Student: The target is the putative Se/S carrier protein-like domain-containing protein from Bacillota.

Target sequence: MREKKLWLIITFHTTTAAMAMEAMCAAKNLPGRLIPVPREITAGCGMSWRAPVESREKLVSAAAEAGIAVDGTYELML

Starting binder: DEDYFEELAERFSPEQAAAFVFQRALLRAAGDRDSFRRAERYVRRLRRRGRLLPFAEMERRYLRARADFGDPAAPEEALRALRRFRRFFESR

This is the structural model for those sequences.
Amino acid sequence: MREKKLWLIITFHTTTAAMAMEAMCAAKNLPGRLIPVPREITAGCGMSWRAPVESREKLVSAAAEAGIAVDGTYELML
Amino acid sequence: DEDYFEELAERFSPEQAAAFVFQRALLRAAGDRDSFRRAERYVRRLRRRGRLLPFAEMERRYLRARADFGDPAAPEEALRALRRFRRFFESR
């Protein structure tokens, strides 16, 4: 089993927002990947963005500038 | 990108990883808003409470629904992705 580490998890209200996040991050070379929403979190859609915790401010700002509706942000050992 | 797939399978289970990859591939293949909404509804049906579908059943249901996506190339790309995941998990 892989060793757990602390990750930033961003959740979304809709699948549309999650897919927009992936597209925006790819276009801007921002860190992270879509993953299934961890069991510890209740969210509006089943997709979440996992990224290094140090990228929180950059990702949240970029999402806001792009008009991507973020539901919540979490830091979890995964 | 096999490290990503392996990580998902270990952390969430092979079935959840397959369902997630299929869902993502299907949504990426949708070419317009109506096709995206149809794909999203179809994914919700596949994820009915308490049940996960085998890879083969997900593929069959995708093929039946692919006319709703409106882009023949995009549906084929999603099928290639799903088949790659199936082979990856079955080879383990």
């Amino acid at each position: 089993m892989r060793e757990k580490k602390l990750w930033l998890i961003i959740t979304f209200h809709t699948t549309t927002a999650a897919m927009a996040m992936e597209a925006m991050c790819a276009a801007k070379n921002l860190p992270g990947r879509l993953i299934p929403v961890p069991r510890e979190i209740t969210a509006g859609c089943g997709m979440s963005w996992r990224a290094p915790v140090e990228s929180r401010e950059k990702l949240v700002s970029a999402a806001a500038e792009a008009g991507i509706a973020v539901d919540g942000t979490y830091e979890l050992m995964l | 990108d096999e490290d990503y797939f392996e990580e998902l399978a270990e952390r969430f289970s092979p079935e959840q990883a397959a369902a997630f990859v299929f869902q993502r591939a299907l949504l990426r293949a949708a070419g317009d808003r109506d096709s995206f909404r149809r794909a999203e509804r179809y994914v919700r049906r596949l994820r009915r409470r308490g049940r996960l579908l085998p890879f083969a059943e997900m593929e069959r249901r995708y093929l039946r629904a692919r006319a709703d996506f409106g882009d023949p190339a995009a549906p084929e790309e999603a099928l290639r992705a799903l088949r790659r995941f199936r082979r990856f998990f079955e080879s383990r």

Tutor: All structures and outcomes here are computed rather than measured, with changes in binding judged by how a structure prediction model scores each interface.

Student: The first mutant changes the binder's glutamine 23 to phenylalanine and arginine 24 to histidine. What happens?

Tutor: In helix 2, Gln23 touches target Met47 and Arg24 forms a salt bridge with target Glu22. Predicted binding is about unchanged, so the starting design remains the parent. Phe23 meets target Thr15 and Met47, while His24 touches target Met19 and Met47 and hydrogen-bonds to Glu22. Added packing may offset the lost salt bridge.

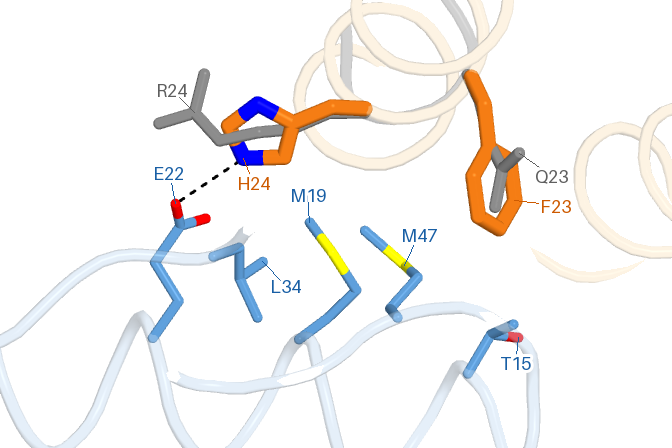
Glutamine 23 to phenylalanine and arginine 24 to histidine, old side chains gray and new orange, with target Thr15, Met19, Glu22 and Met47 in blue. Throughout, dashed lines are the polar contacts of just the one model drawn; the text counts only contacts that most of the models share.

Student: What about tyrosine 4 to valine with glutamate 40 to tyrosine?

Tutor: Tyr4, in helix 1, lies against target Arg33 and hydrogen-bonds to the backbone of target Leu34; Glu40, in helix 3, hydrogen-bonds to target Thr15. The mutant comes out far behind in the prediction and cannot be placed reliably. Valine cannot reproduce tyrosine's side-chain hydrogen bond, though either mutation could be responsible.

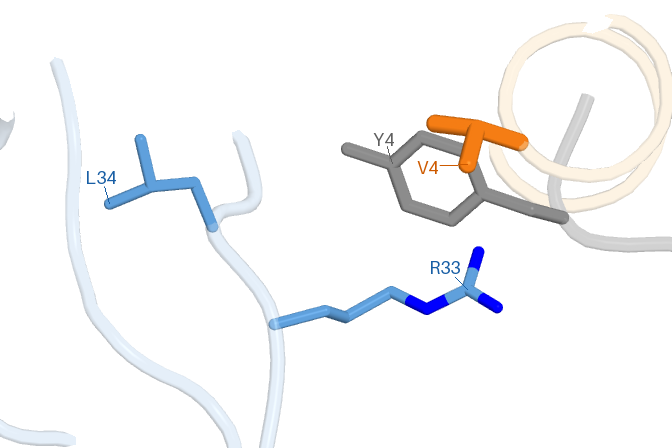
Tyrosine 4 to valine, beside target Arg33 and Leu34.

Student: And leucine 8 to isoleucine with phenylalanine 12 to methionine?

Tutor: Leu8 in helix 1 and Phe12 in the following loop both touch target Ile35, and Phe12 also covers target Pro36. This is expected to be a much weaker binder, and its position is uncertain. Both replacements are hydrophobic, so shape probably matters on this patch.

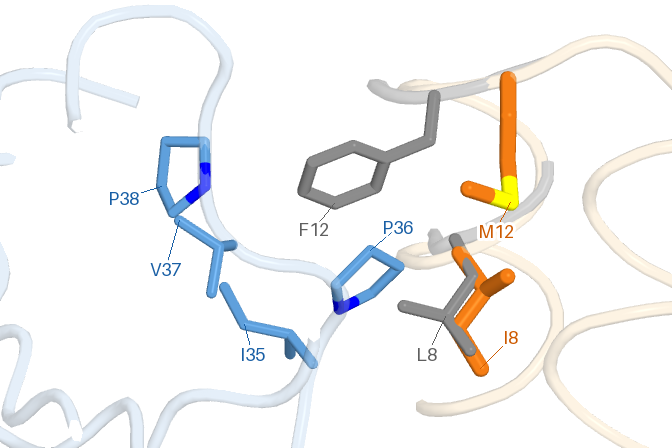
Leucine 8 to isoleucine and phenylalanine 12 to methionine, near target Ile35 and Pro36.

Student: What does arginine 11 to asparagine do?

Tutor: Arg11, in helix 1, touches target Leu78 and hydrogen-bonds to its backbone, with target Arg50 close by. The mutation is predicted to boost binding and joins the parent. Asn11 still touches Leu78, while binder Glu7 gains packing with target Arg50, Leu8 reaches target Pro36, and Glu10 hydrogen-bonds to target Arg2's backbone. Relieving repulsion between two arginines likely outweighs the lost hydrogen bond.

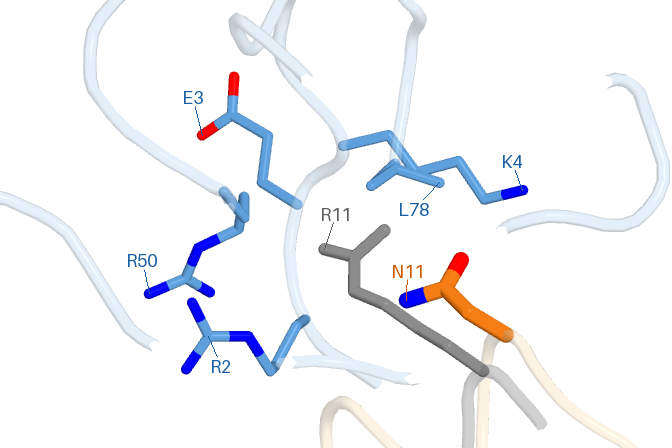
Arginine 11 to asparagine, with target Arg2, Arg50 and Leu78.

Student: How about glutamate 7 to valine plus phenylalanine 12 to isoleucine?

Tutor: Glu7, in helix 1, touches target Arg2 and pairs with target Arg50; Phe12 covers target Ile35 and Pro36. The combination is computed to be strongly unfavorable, leaving no dependable arrangement. Losing the complementary charge, the aromatic ring or both could explain it.

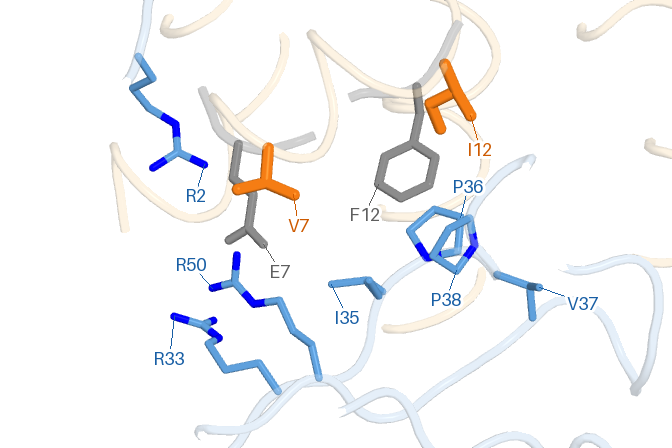
Glutamate 7 to valine and phenylalanine 12 to isoleucine, with target Arg2, Ile35, Pro36 and Arg50.

Student: And aspartate 3 to glutamate with phenylalanine 36 to leucine?

Tutor: Asp3, in helix 1, grazes target Arg2, and Phe36, in helix 3, rests on target Thr16 and Met19. The mutant is inferior by the score. Neither new residue holds a lasting contact, and binder Glu7, Glu10 and Asn11 lose interactions. Leucine may be too short to replace the ring, but Glu3 could also matter.

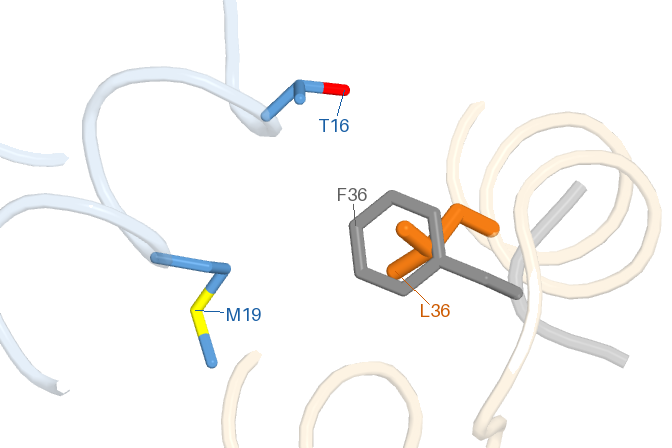
Phenylalanine 36 to leucine, near target Thr16 and Met19.

Student: Suppose phenylalanine 36 to leucine comes with arginine 24 to histidine instead?

Tutor: The parent's Arg24 pairs with target Glu22 and touches target Leu34. This mutant comes out about level in the prediction and is not kept. Leu36 only brushes target Thr16, but His24 meets target Met19 and Met47 and hydrogen-bonds to Glu22, and binder Leu27 gains Met47. Either histidine compensates for leucine, or Glu3 caused the previous loss.

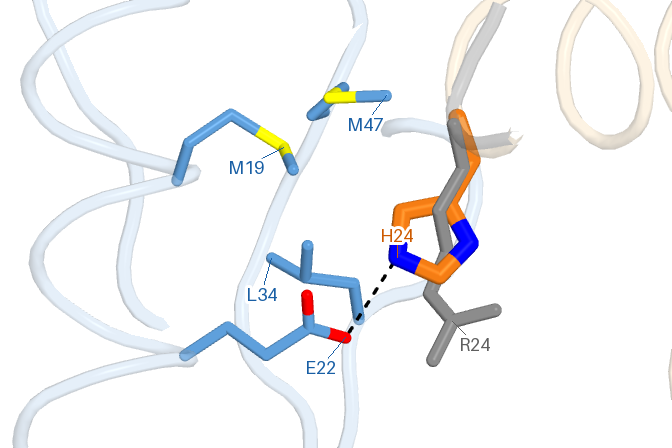
Arginine 24 to histidine, among target Met19, Glu22, Leu34 and Met47.

Student: What about glutamate 10 to tyrosine with arginine 24 to phenylalanine?

Tutor: Glu10, in helix 1, hydrogen-bonds to target Arg2's backbone, and Arg24 pairs with target Glu22. These mutations are predicted to diminish binding sharply, with no trustworthy placement. Bulky rings may disrupt polar contacts at either site.

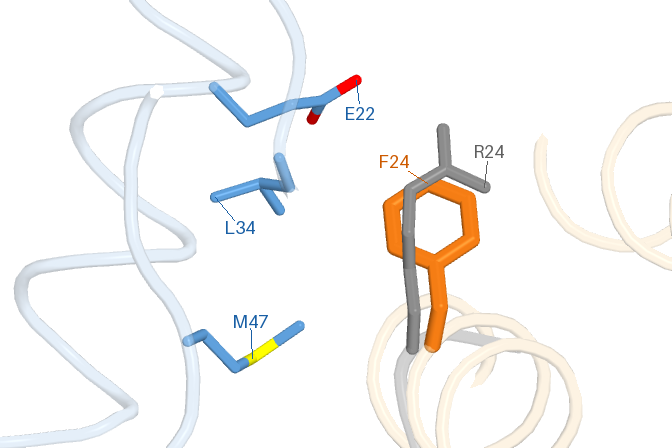
Arginine 24 to phenylalanine, beside target Glu22, Leu34 and Met47.

Student: And methionine 58 to glutamine?

Tutor: Met58, in helix 4, has no consistent contact with the target. The mutation is computed to be roughly neutral, and the parent stays. Gln58 makes none either, which probably explains the indifference.

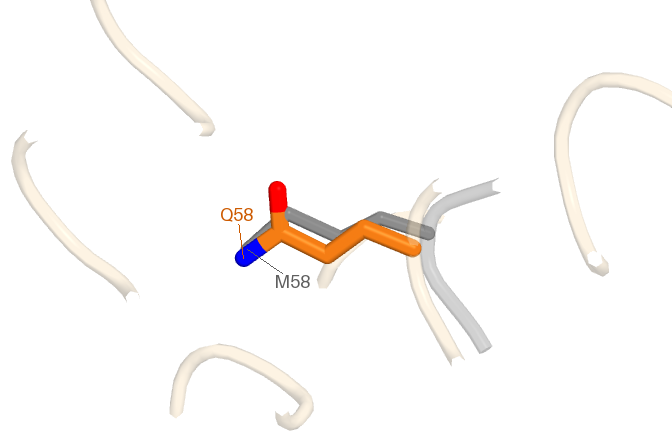
Methionine 58 to glutamine, with no target residue close enough to draw.

Student: What happens with phenylalanine 20 to isoleucine and glutamine 23 to methionine?

Tutor: Phe20, in helix 2, spans target Leu34, Ile35, Pro36 and Met47, and Gln23 also touches Met47. The mutant is far inferior by the score, and no reliable complex emerges. Smaller, branched isoleucine plausibly cannot cover the same surface, although its effect is not isolated.

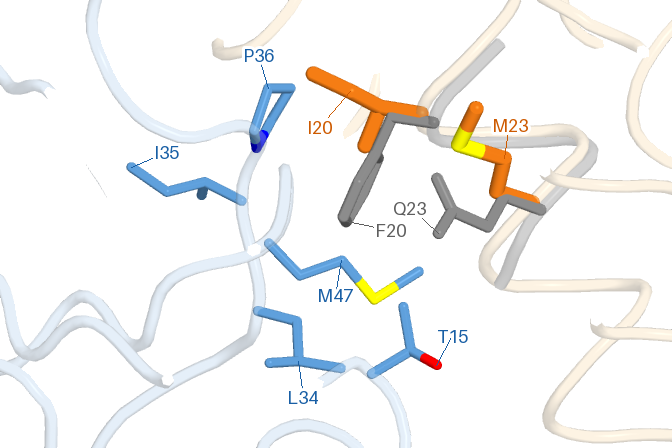
Phenylalanine 20 to isoleucine and glutamine 23 to methionine, overlaid on the parent's pose, with target Leu34, Ile35, Pro36 and Met47.

Student: And tyrosine 4 to methionine with glutamine 23 to methionine?

Tutor: Tyr4 engages target Arg33 and Leu34, while Gln23 meets target Met47. A much weaker binder is expected, again without a clear placement. Losing tyrosine's ring and hydroxyl is a plausible cause, but Met23 is shared with the previous mutant and may contribute.

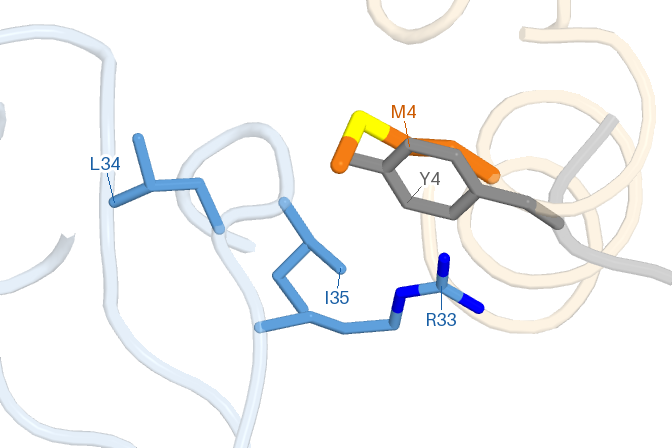
Tyrosine 4 to methionine, overlaid on the parent's pose, with target Arg33, Leu34 and Ile35.

Student: How does phenylalanine 20 to methionine fare with glutamine 23 to leucine?

Tutor: Both original residues touch target Met47, with Phe20 also covering target Leu34 through Pro36. The prediction puts this mutant far behind. Both replacements keep Met47, but Met20 loses Leu34 and the binder shifts, bringing its Glu7 and its positively charged Arg24 near target Arg33. The ring may help set the binder's orientation, though Leu23 could also disturb it.

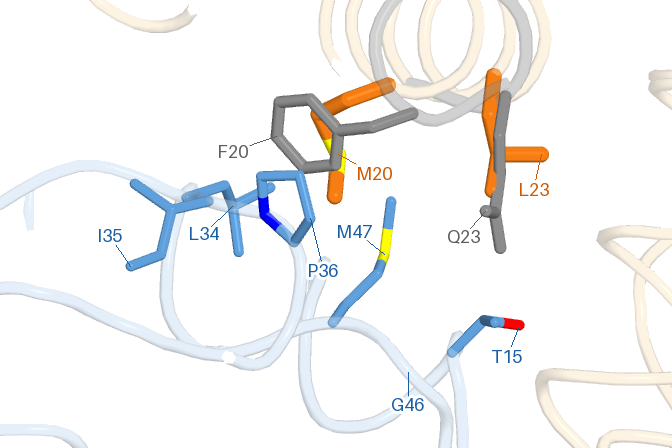
Phenylalanine 20 to methionine and glutamine 23 to leucine, with target Leu34, Ile35, Pro36 and Met47.

Student: What about arginine 61 to tyrosine with proline 75 to phenylalanine?

Tutor: They sit in helices 4 and 5, without persistent target contacts. The pair is computed to be favorable and enters the parent. Neither new residue engages the target, so contacts do not explain the gain. Replacing a helical proline might steady the fold, but that is conjecture.

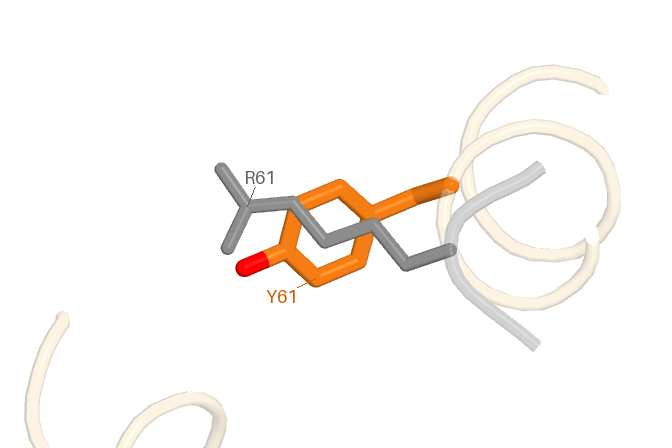
Arginine 61 to tyrosine, with no target residue close enough to draw.

Student: And glycine 70 to proline?

Tutor: Gly70 lies in a loop with no regular target contact. This mutation is predicted to diminish binding greatly. Pro70 stays off the target too, yet binder Leu8, Arg24 and Phe36 lose target Pro36, Leu34 and Thr16, respectively. Proline's restricted backbone may distort the loop and, through it, the binding face.

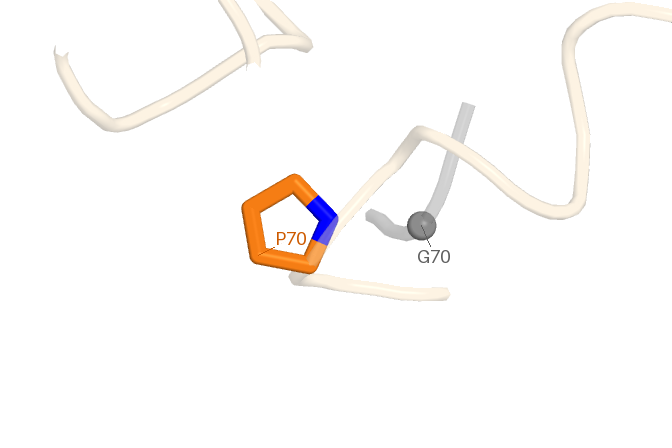
Glycine 70 to proline, with the parent overlaid on the mutant's pose and no target residue close enough to draw.

Student: What comes of aspartate 1 to glutamine with arginine 24 to histidine?

Tutor: Asp1, at the binder's tip, forms a salt bridge with target Arg33; Arg24 forms one with target Glu22 and touches Leu34. The mutant comes out ahead in the prediction and becomes the parent. Gln1 makes no lasting contact, while His24 hydrogen-bonds to Glu22 and rests against target Met19. Histidine may suit this partly polar, partly hydrophobic spot, but its earlier pairings were neutral, so neither mutation earns sole credit.

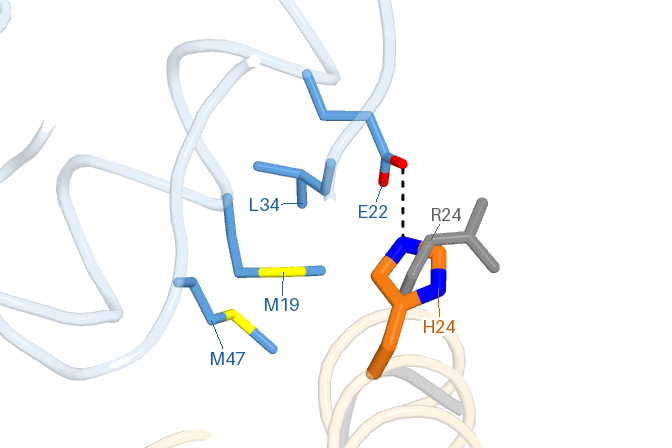
Arginine 24 to histidine, with target Met19, Glu22, Leu34 and Met47.

Student: And arginine 28 to tyrosine?

Tutor: Arg28, in helix 2, lies against target Met19. The mutation is computed to be highly unfavorable, and the binder's position becomes uncertain. A rigid ring may not fit where the flexible chain does, or the positive charge may matter.

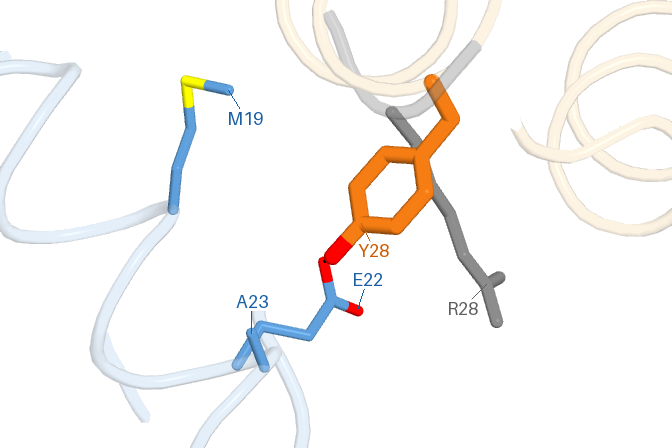
Arginine 28 to tyrosine, near target Met19, Glu22 and Ala23.

Student: Which design is best overall?

Tutor: The one carrying aspartate 1 to glutamine, arginine 11 to asparagine, arginine 24 to histidine, arginine 61 to tyrosine and proline 75 to phenylalanine. It is expected to be a far stronger binder than the start, with a confidently predicted interface.

Its sequence: QEDYFEELAENFSPEQAAAFVFQHALLRAAGDRDSFRRAERYVRRLRRRGRLLPFAEMERYYLRARADFGDPAAFEEALRALRRFRRFFESR

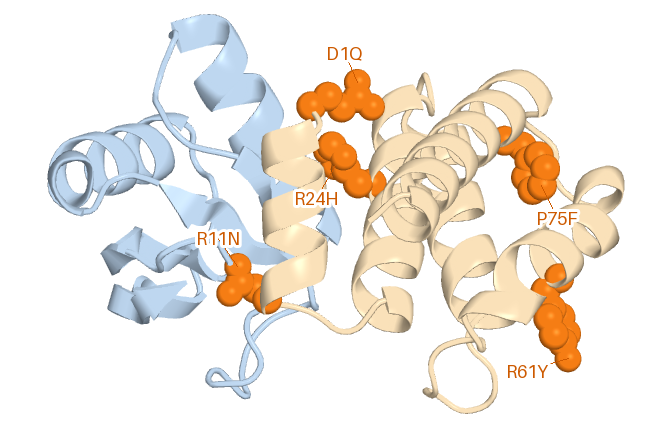
The final complex, target pale blue and binder pale orange, with side chains that differ from the start as orange spheres.

Student: So what does this target want from a binder?

Tutor: The predictions favor Leu8 and aromatic Phe12 and Phe20 over target Ile35 and Pro36, with Tyr4 hydrogen-bonding to target Leu34's backbone. Near target Arg2 and Arg50, they favor acidic Glu7 and Glu10 with neutral Asn11. Around target Met19, the best design uses Leu27, Arg28, Phe36 and His24, which also hydrogen-bonds to target Glu22, while Glu40 bonds to target Thr15.

Much of this rests on paired mutations, including the case for keeping the rings at binder positions 4, 12 and 20. Single mutations give the clearest predictions of what to avoid in the binder: arginine at 11, tyrosine at 28 and proline at 70.